Engineer: The target is an Actinoplanes anti-sigma factor antagonist, possibly a single domain: MDQTALIDVELDRGHLPAALVVRISGELDFGTTPKVLSVIEGEPPAGSSMIVDLSEVGFCDSSALGVLILVQQATETVGGRTFLAGAQRQVSSALRVTSLDQLFVMCADVDAALHEIRTA

The starting design is a 67-residue minibinder: SRLREALARRRERVARASKGDEEELERFFAILASLFENVPPDLEEEAIEILERWLDRLVERIRRLRQ

Computed backbone of the complex, before any changes:
Amino acid sequence: MDQTALIDVELDRGHLPAALVVRISGELDFGTTPKVLSVIEGEPPAGSSMIVDLSEVGFCDSSALGVLILVQQATETVGGRTFLAGAQRQVSSALRVTSLDQLFVMCADVDAALHEIRTA
Amino acid sequence: SRLREALARRRERVARASKGDEEELERFFAILASLFENVPPDLEEEAIEILERWLDRLVERIRRLRQ
């Protein structure tokens, strides 16, 4: 069964060229990650950072972390940094246990991530 | 290690439940194995709890997909 009805993904291009914001809501897992990958294919543009808004994500699994790694790799390739905004406790614990928190800039929310990009 | 043993037991259960999704599940477990390859010893108990939660959720979704 296709689980994509359990997730919503929105691209906010209003902060380009500095950053692309990806807003995710729902459960990010084995069944829903294909939709996220489809939406973010080819992103971000050269020189842009990526802000992944996870504030409405209540569950993530290894497939989800795999997507975040791919985002980080793509963003680094074009010269940007990847920010994770609003990660809930279970998500942040998984990142810490797997040592993936070192790949991302962890921020309380999207505005905090934008502030850090503007003051860098 | 405890993580490798826990993963092996759970992977076997998923394989029995998941005939028909082998390629997608192989990718899932490859990512999972990579993520937990170098967990610090003092975090192993928390890692096992996370692993078990993820695999329980995966098994549940596979069973729903096959019913």

How does it sit?

Analyst: Its second and third helices provide most contacts. Binder W54 lies against target F59 through S62, L65 and A94, while binder E46 and R57 form salt bridges with target R96 and E27. All structures and outcomes here are computed, not measured.

Engineer: The first trial swaps binder R to Q at position 10 and R to Y at position 61. What happens?

Analyst: The pair is predicted to be helpful and becomes the parent sequence. Position 10 has no lasting target contact. Y61 gives up salt bridges to target E27 and D29 and only grazes Q3. Elsewhere, binder L43 gains packing against target R96 and V97, which may compensate.

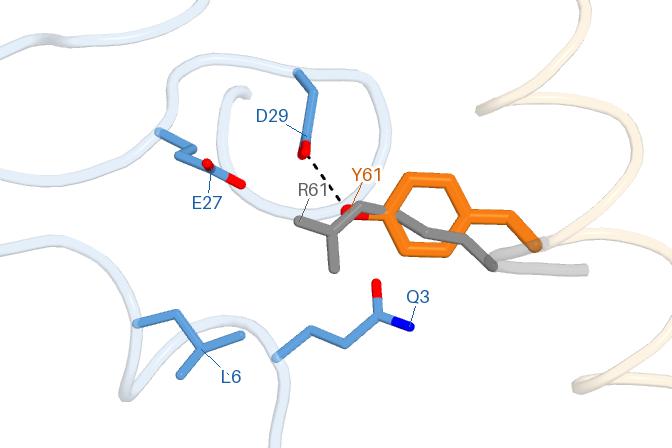
R to Y at position 61 near target Q3, E27 and D29, with the old side chain gray, the new orange and target residues blue. Only one of the repeated predictions is pictured each time, with dashes for its possible hydrogen bonds; the text follows the consensus of the predictions, so the two can differ.

Engineer: What about E to D at position 46, A to Q at 47, I to Y at 50 and R to H at 57?

Analyst: They are predicted to be very damaging, leaving no reliable pose. Shorter D46 and H57 may fall short of target R96 and E27, while Q47 and Y50 may crowd target V97.

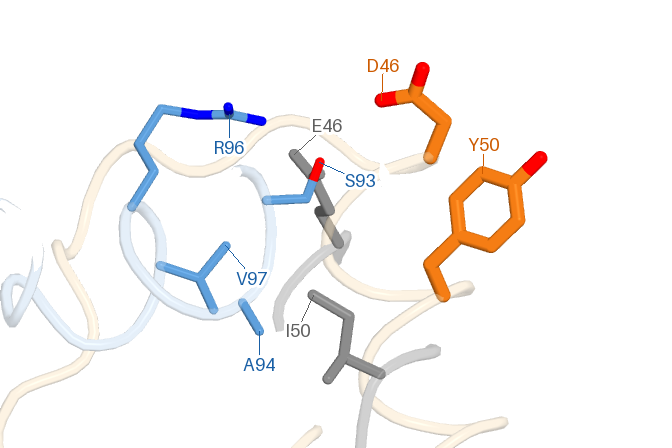
I to Y at position 50 and E to D at 46, overlaid near target S93, R96 and V97.

Engineer: And V to M at position 39, L to I at 43, R to E at 53 and L to F at 58?

Analyst: This is a much poorer predicted binder, with uncertain placement. Binder L43 rests on target R96 and V97, R53 on F59, and L58 on F30. Reshaping these contacts together may spoil the fit.

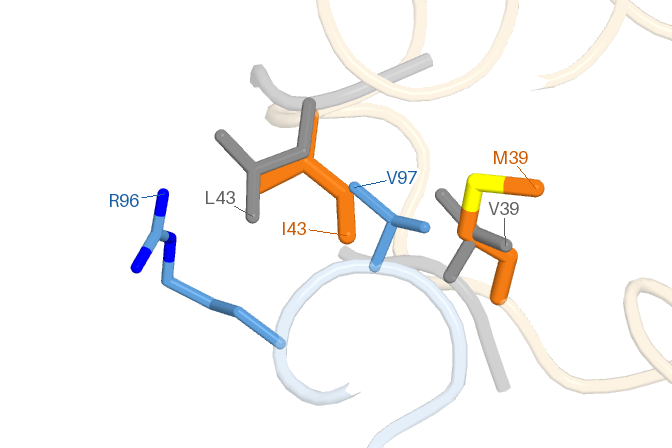
L to I at position 43 and V to M at 39, near target R96 and V97.

Engineer: How do P to L at position 40 and R to K at 57 fare?

Analyst: They are predicted to diminish binding sharply, and no dependable pose emerges. Lysine keeps the charge but may not reproduce arginine's bridges to target E27 and D29. Losing proline could also loosen the binder's loop.

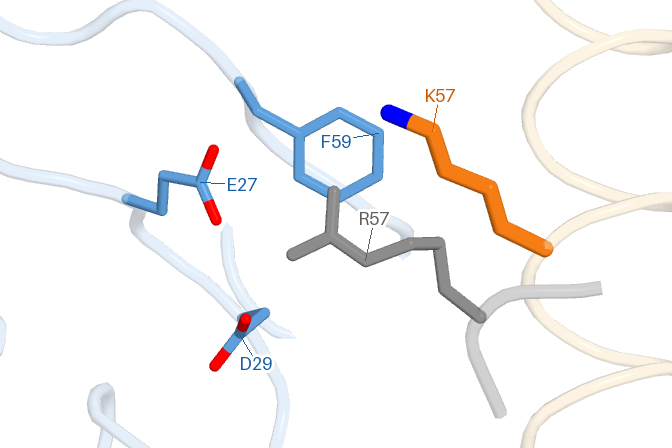
R to K at position 57, overlaid near target E27, D29 and F59.

Engineer: Next come F to Y at position 28, L to V at 35, P to W at 40 and Y to Q at 61.

Analyst: The set is predicted to be strongly deleterious. Yet binder Y28 gains a hydrogen bond to target S62, Q61 gains one to D29, and V35 trades S62 for L65, T98 and L100. Binder L43 loses target R96, but the contacts hardly explain such a drop.

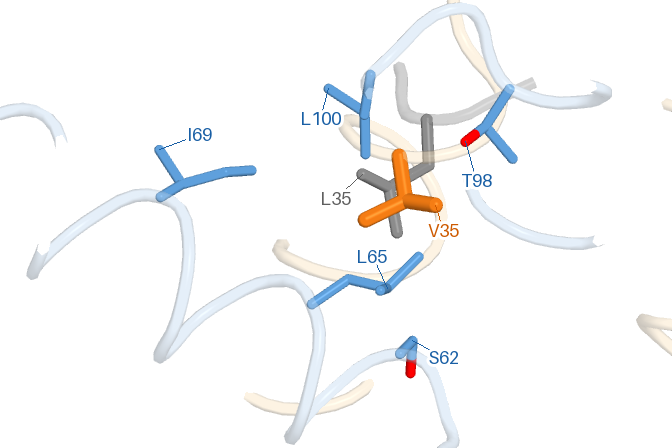
L to V at position 35, near target S62, L65, T98 and L100.

Engineer: What of L to H at position 35 with V to Y at 39?

Analyst: That is predicted to be very harmful, with no convincing placement. Polar histidine may suit the largely nonpolar patch beside target S62 poorly, and tyrosine adds bulk where valine only brushes target V97.

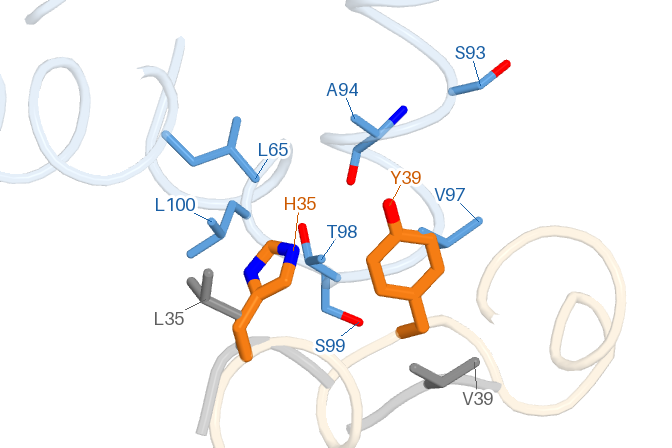
L to H at position 35 and V to Y at 39, overlaid near target L65, V97 and T98.

Engineer: Consider F to Y at position 28, L to M at 35, N to H at 38 and R to Q at 53.

Analyst: These are predicted to boost binding, and all enter the parent sequence. Binder Y28 now lies against target F30 and hydrogen-bonds to S62, which M35 also touches. Binder Q53 exchanges packing on target F59 for a hydrogen bond to Q90, while H38 loses a backbone bond to S99. No single swap earns the credit, especially as Y28 also appears in a losing trial.

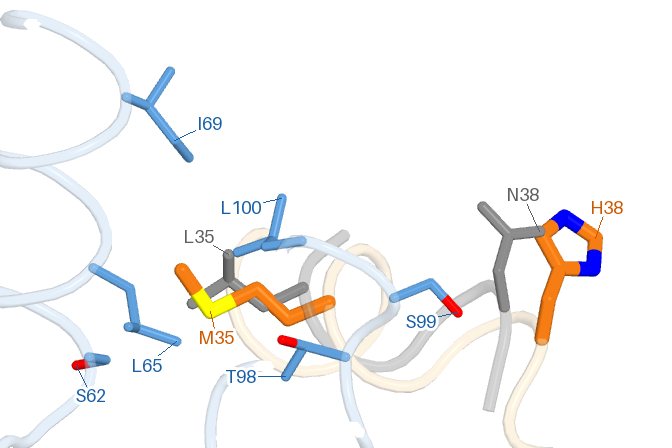
L to M at position 35 and N to H at 38, near target S62, T98 and S99.

Engineer: What follows from E to R at position 12, L to V at 32, M to L at 35 and E to R at 60?

Analyst: A far poorer predicted binder. Neither arginine holds a target contact, and positions 32 and 35 meet target S62 much as before. Binder Y28 loses target F30, perhaps because its helix shifts.

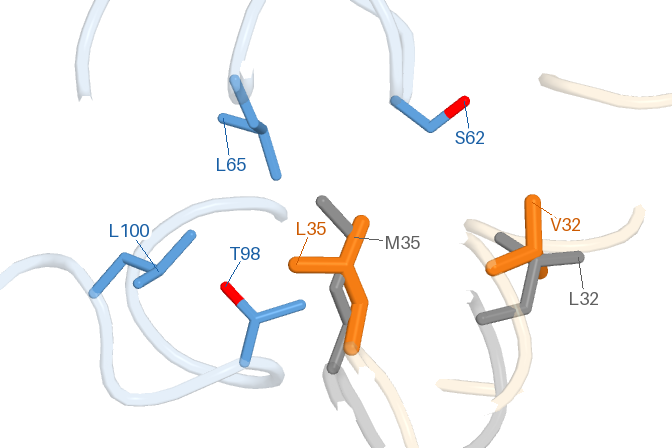
M to L at position 35 and L to V at 32, near target S62 and L65.

Engineer: And F to Y at position 36, V to Q at 39, I to A at 50 and L to I at 58?

Analyst: Together they are predicted to be highly damaging, and the pose becomes uncertain. Binder I50 covers target S93, A94 and V97, so alanine could leave a gap. The swaps at 36 and 39 also bring polar groups toward nonpolar V97.

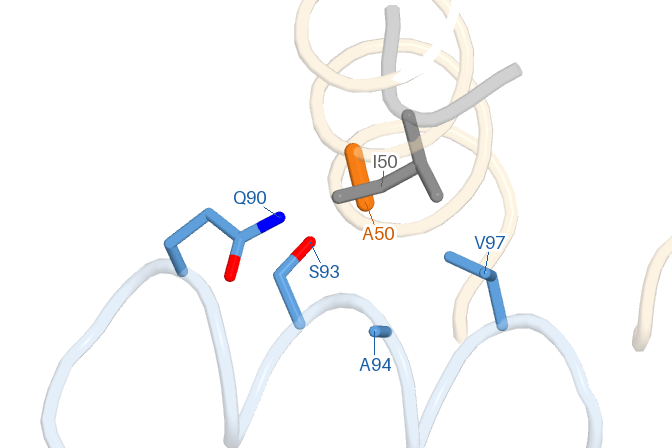
I to A at position 50, overlaid near target S93, A94 and V97.

Engineer: How about I to L at position 31 and L to E at 43?

Analyst: The pair is predicted to be neutral, so the parent sequence stays. Position 31 still lacks a stable contact. Binder E43 replaces packing against target R96 and V97 with a salt bridge to R96, plausibly an even trade.

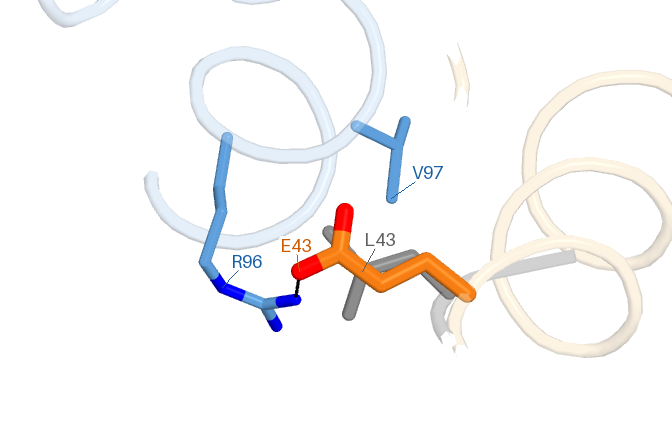
L to E at position 43, near target R96 and V97.

Engineer: Take L to N at position 32, E to Y at 46, W to Y at 54 and R to D at 57.

Analyst: The combination is predicted to be severely harmful, without a trustworthy pose. Binder Y46 cannot form the salt bridge to target R96, and D57 may repel target E27. Tyrosine at 54 probably cannot match tryptophan's broad packing and its bond to the target's C60 backbone.

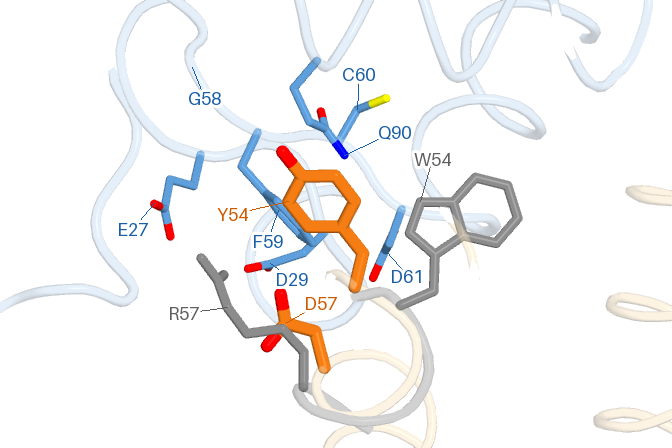
W to Y at position 54 and R to D at 57, overlaid near target E27, F59 and C60.

Engineer: What does M to L at position 35 do alongside L to E at 43?

Analyst: It is predicted to diminish binding. Binder E43 again pairs with target R96, and L35 keeps methionine's contact with S62. Since E43 is tolerated alongside L31, flexible methionine probably fits better at 35, though the contacts do not show why.

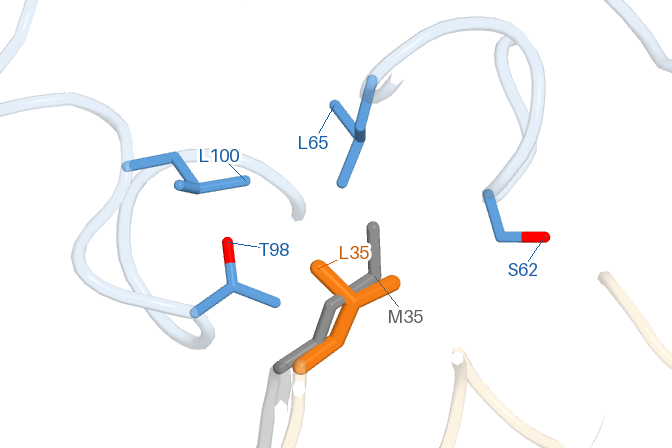
M to L at position 35, near target S62, L65 and T98.

Engineer: And L to F at position 43 with A to Q at 47?

Analyst: They are predicted to be strongly deleterious, leaving the placement unresolved. Both binder positions press against target V97, where larger side chains may not fit.

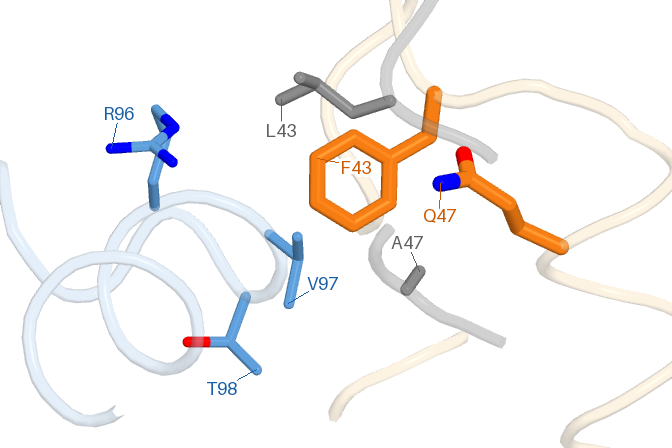
A to Q at position 47 and L to F at 43, overlaid near target R96 and V97.

Engineer: Suppose L to F at position 43 comes with A to K at 47, I to M at 50 and R to K at 57?

Analyst: Again a much poorer predicted binder, with no reliable pose. Three of the binder's contacts with target V97 are remodelled, and K47 may be repelled by target R96. Lysine at 57 may also weaken the bridge to target E27.

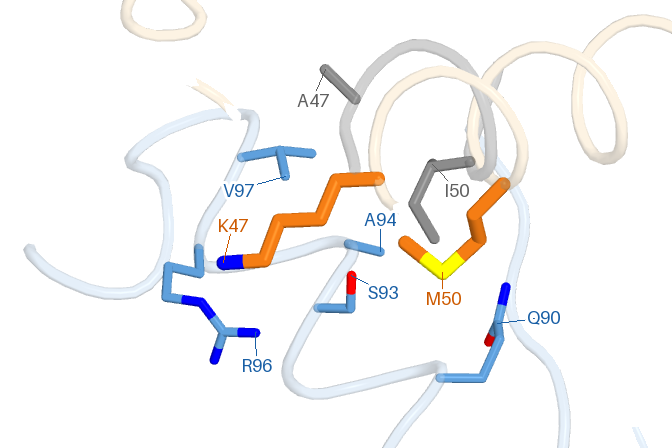
I to M at position 50 and A to K at 47, overlaid near target A94, R96 and V97.

Engineer: What about V to M at position 39, A to I at 47, Q to L at 53 and W to L at 54?

Analyst: These are predicted to be very damaging, and placement is doubtful. Leucine side chains cannot make the hydrogen bonds to target Q90 and C60, and I47 may crowd target V97.

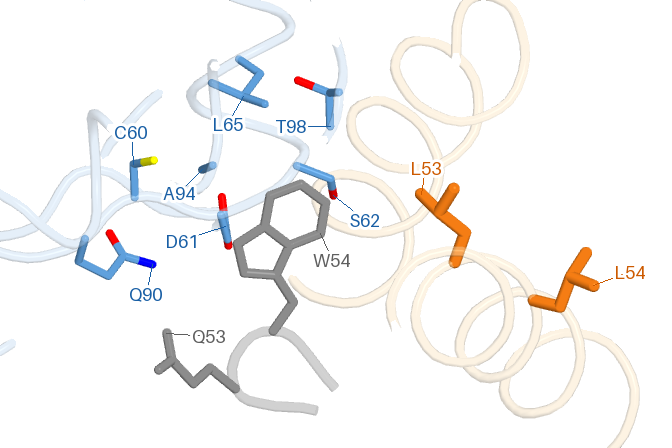
W to L at position 54 and Q to L at 53, overlaid near target C60, L65 and Q90.

Engineer: And M to R at position 35, H to T at 38, L to M at 43 and W to Y at 54?

Analyst: They are predicted to diminish binding greatly, with no credible pose. Binder R35 may bury a charge beside target S62, while Y54 offers a smaller ring to target F59 and L65.

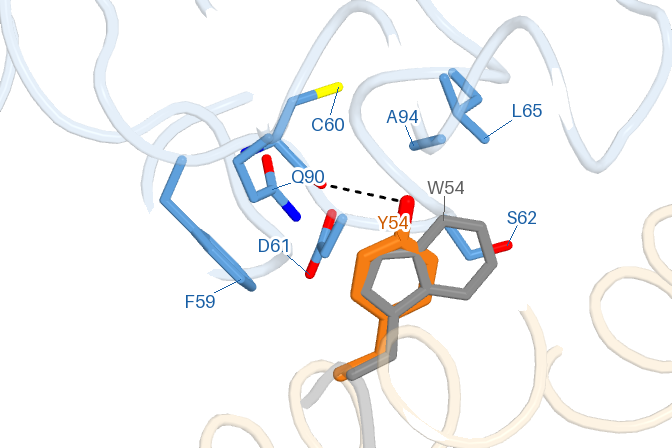
W to Y at position 54, near target F59, C60, S62 and L65.

Engineer: Which design comes out best?

Analyst: The seventh trial's, which keeps the first trial's swaps. It is a far better predicted binder than the start, with a confidently modelled interface: SRLREALARQRERVARASKGDEEELERYFAILASMFEHVPPDLEEEAIEILEQWLDRLVEYIRRLRQ

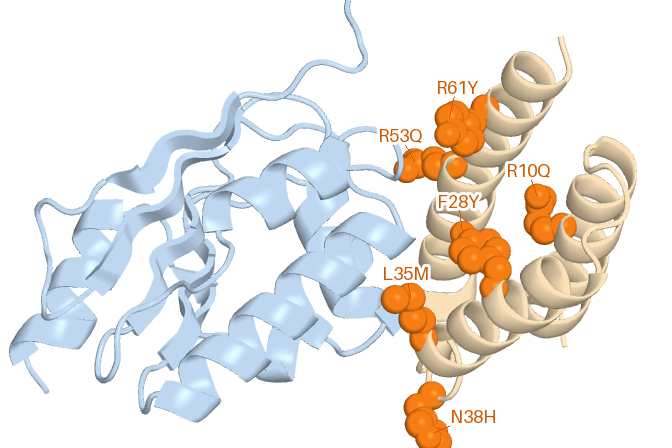
The final complex, with the target pale blue, the binder pale orange and side chains differing from the start as orange spheres.

Engineer: What does this target want from a binder?

Analyst: The predictions favor binder W54 against target F59 through S62 and L65, with Y28 and L58 on F30 and M35 beside S62. Around target V97, they favor small A47, nonpolar I50, and leucine or glutamate at 43. Binder E46, Q53 and R57 supply polar partners for target R96, Q90 and E27. They disfavor enlarging position 47, shrinking 54, making 35 polar, or replacing E46 or R57, although every swap comes in a group, so each preference remains an inference.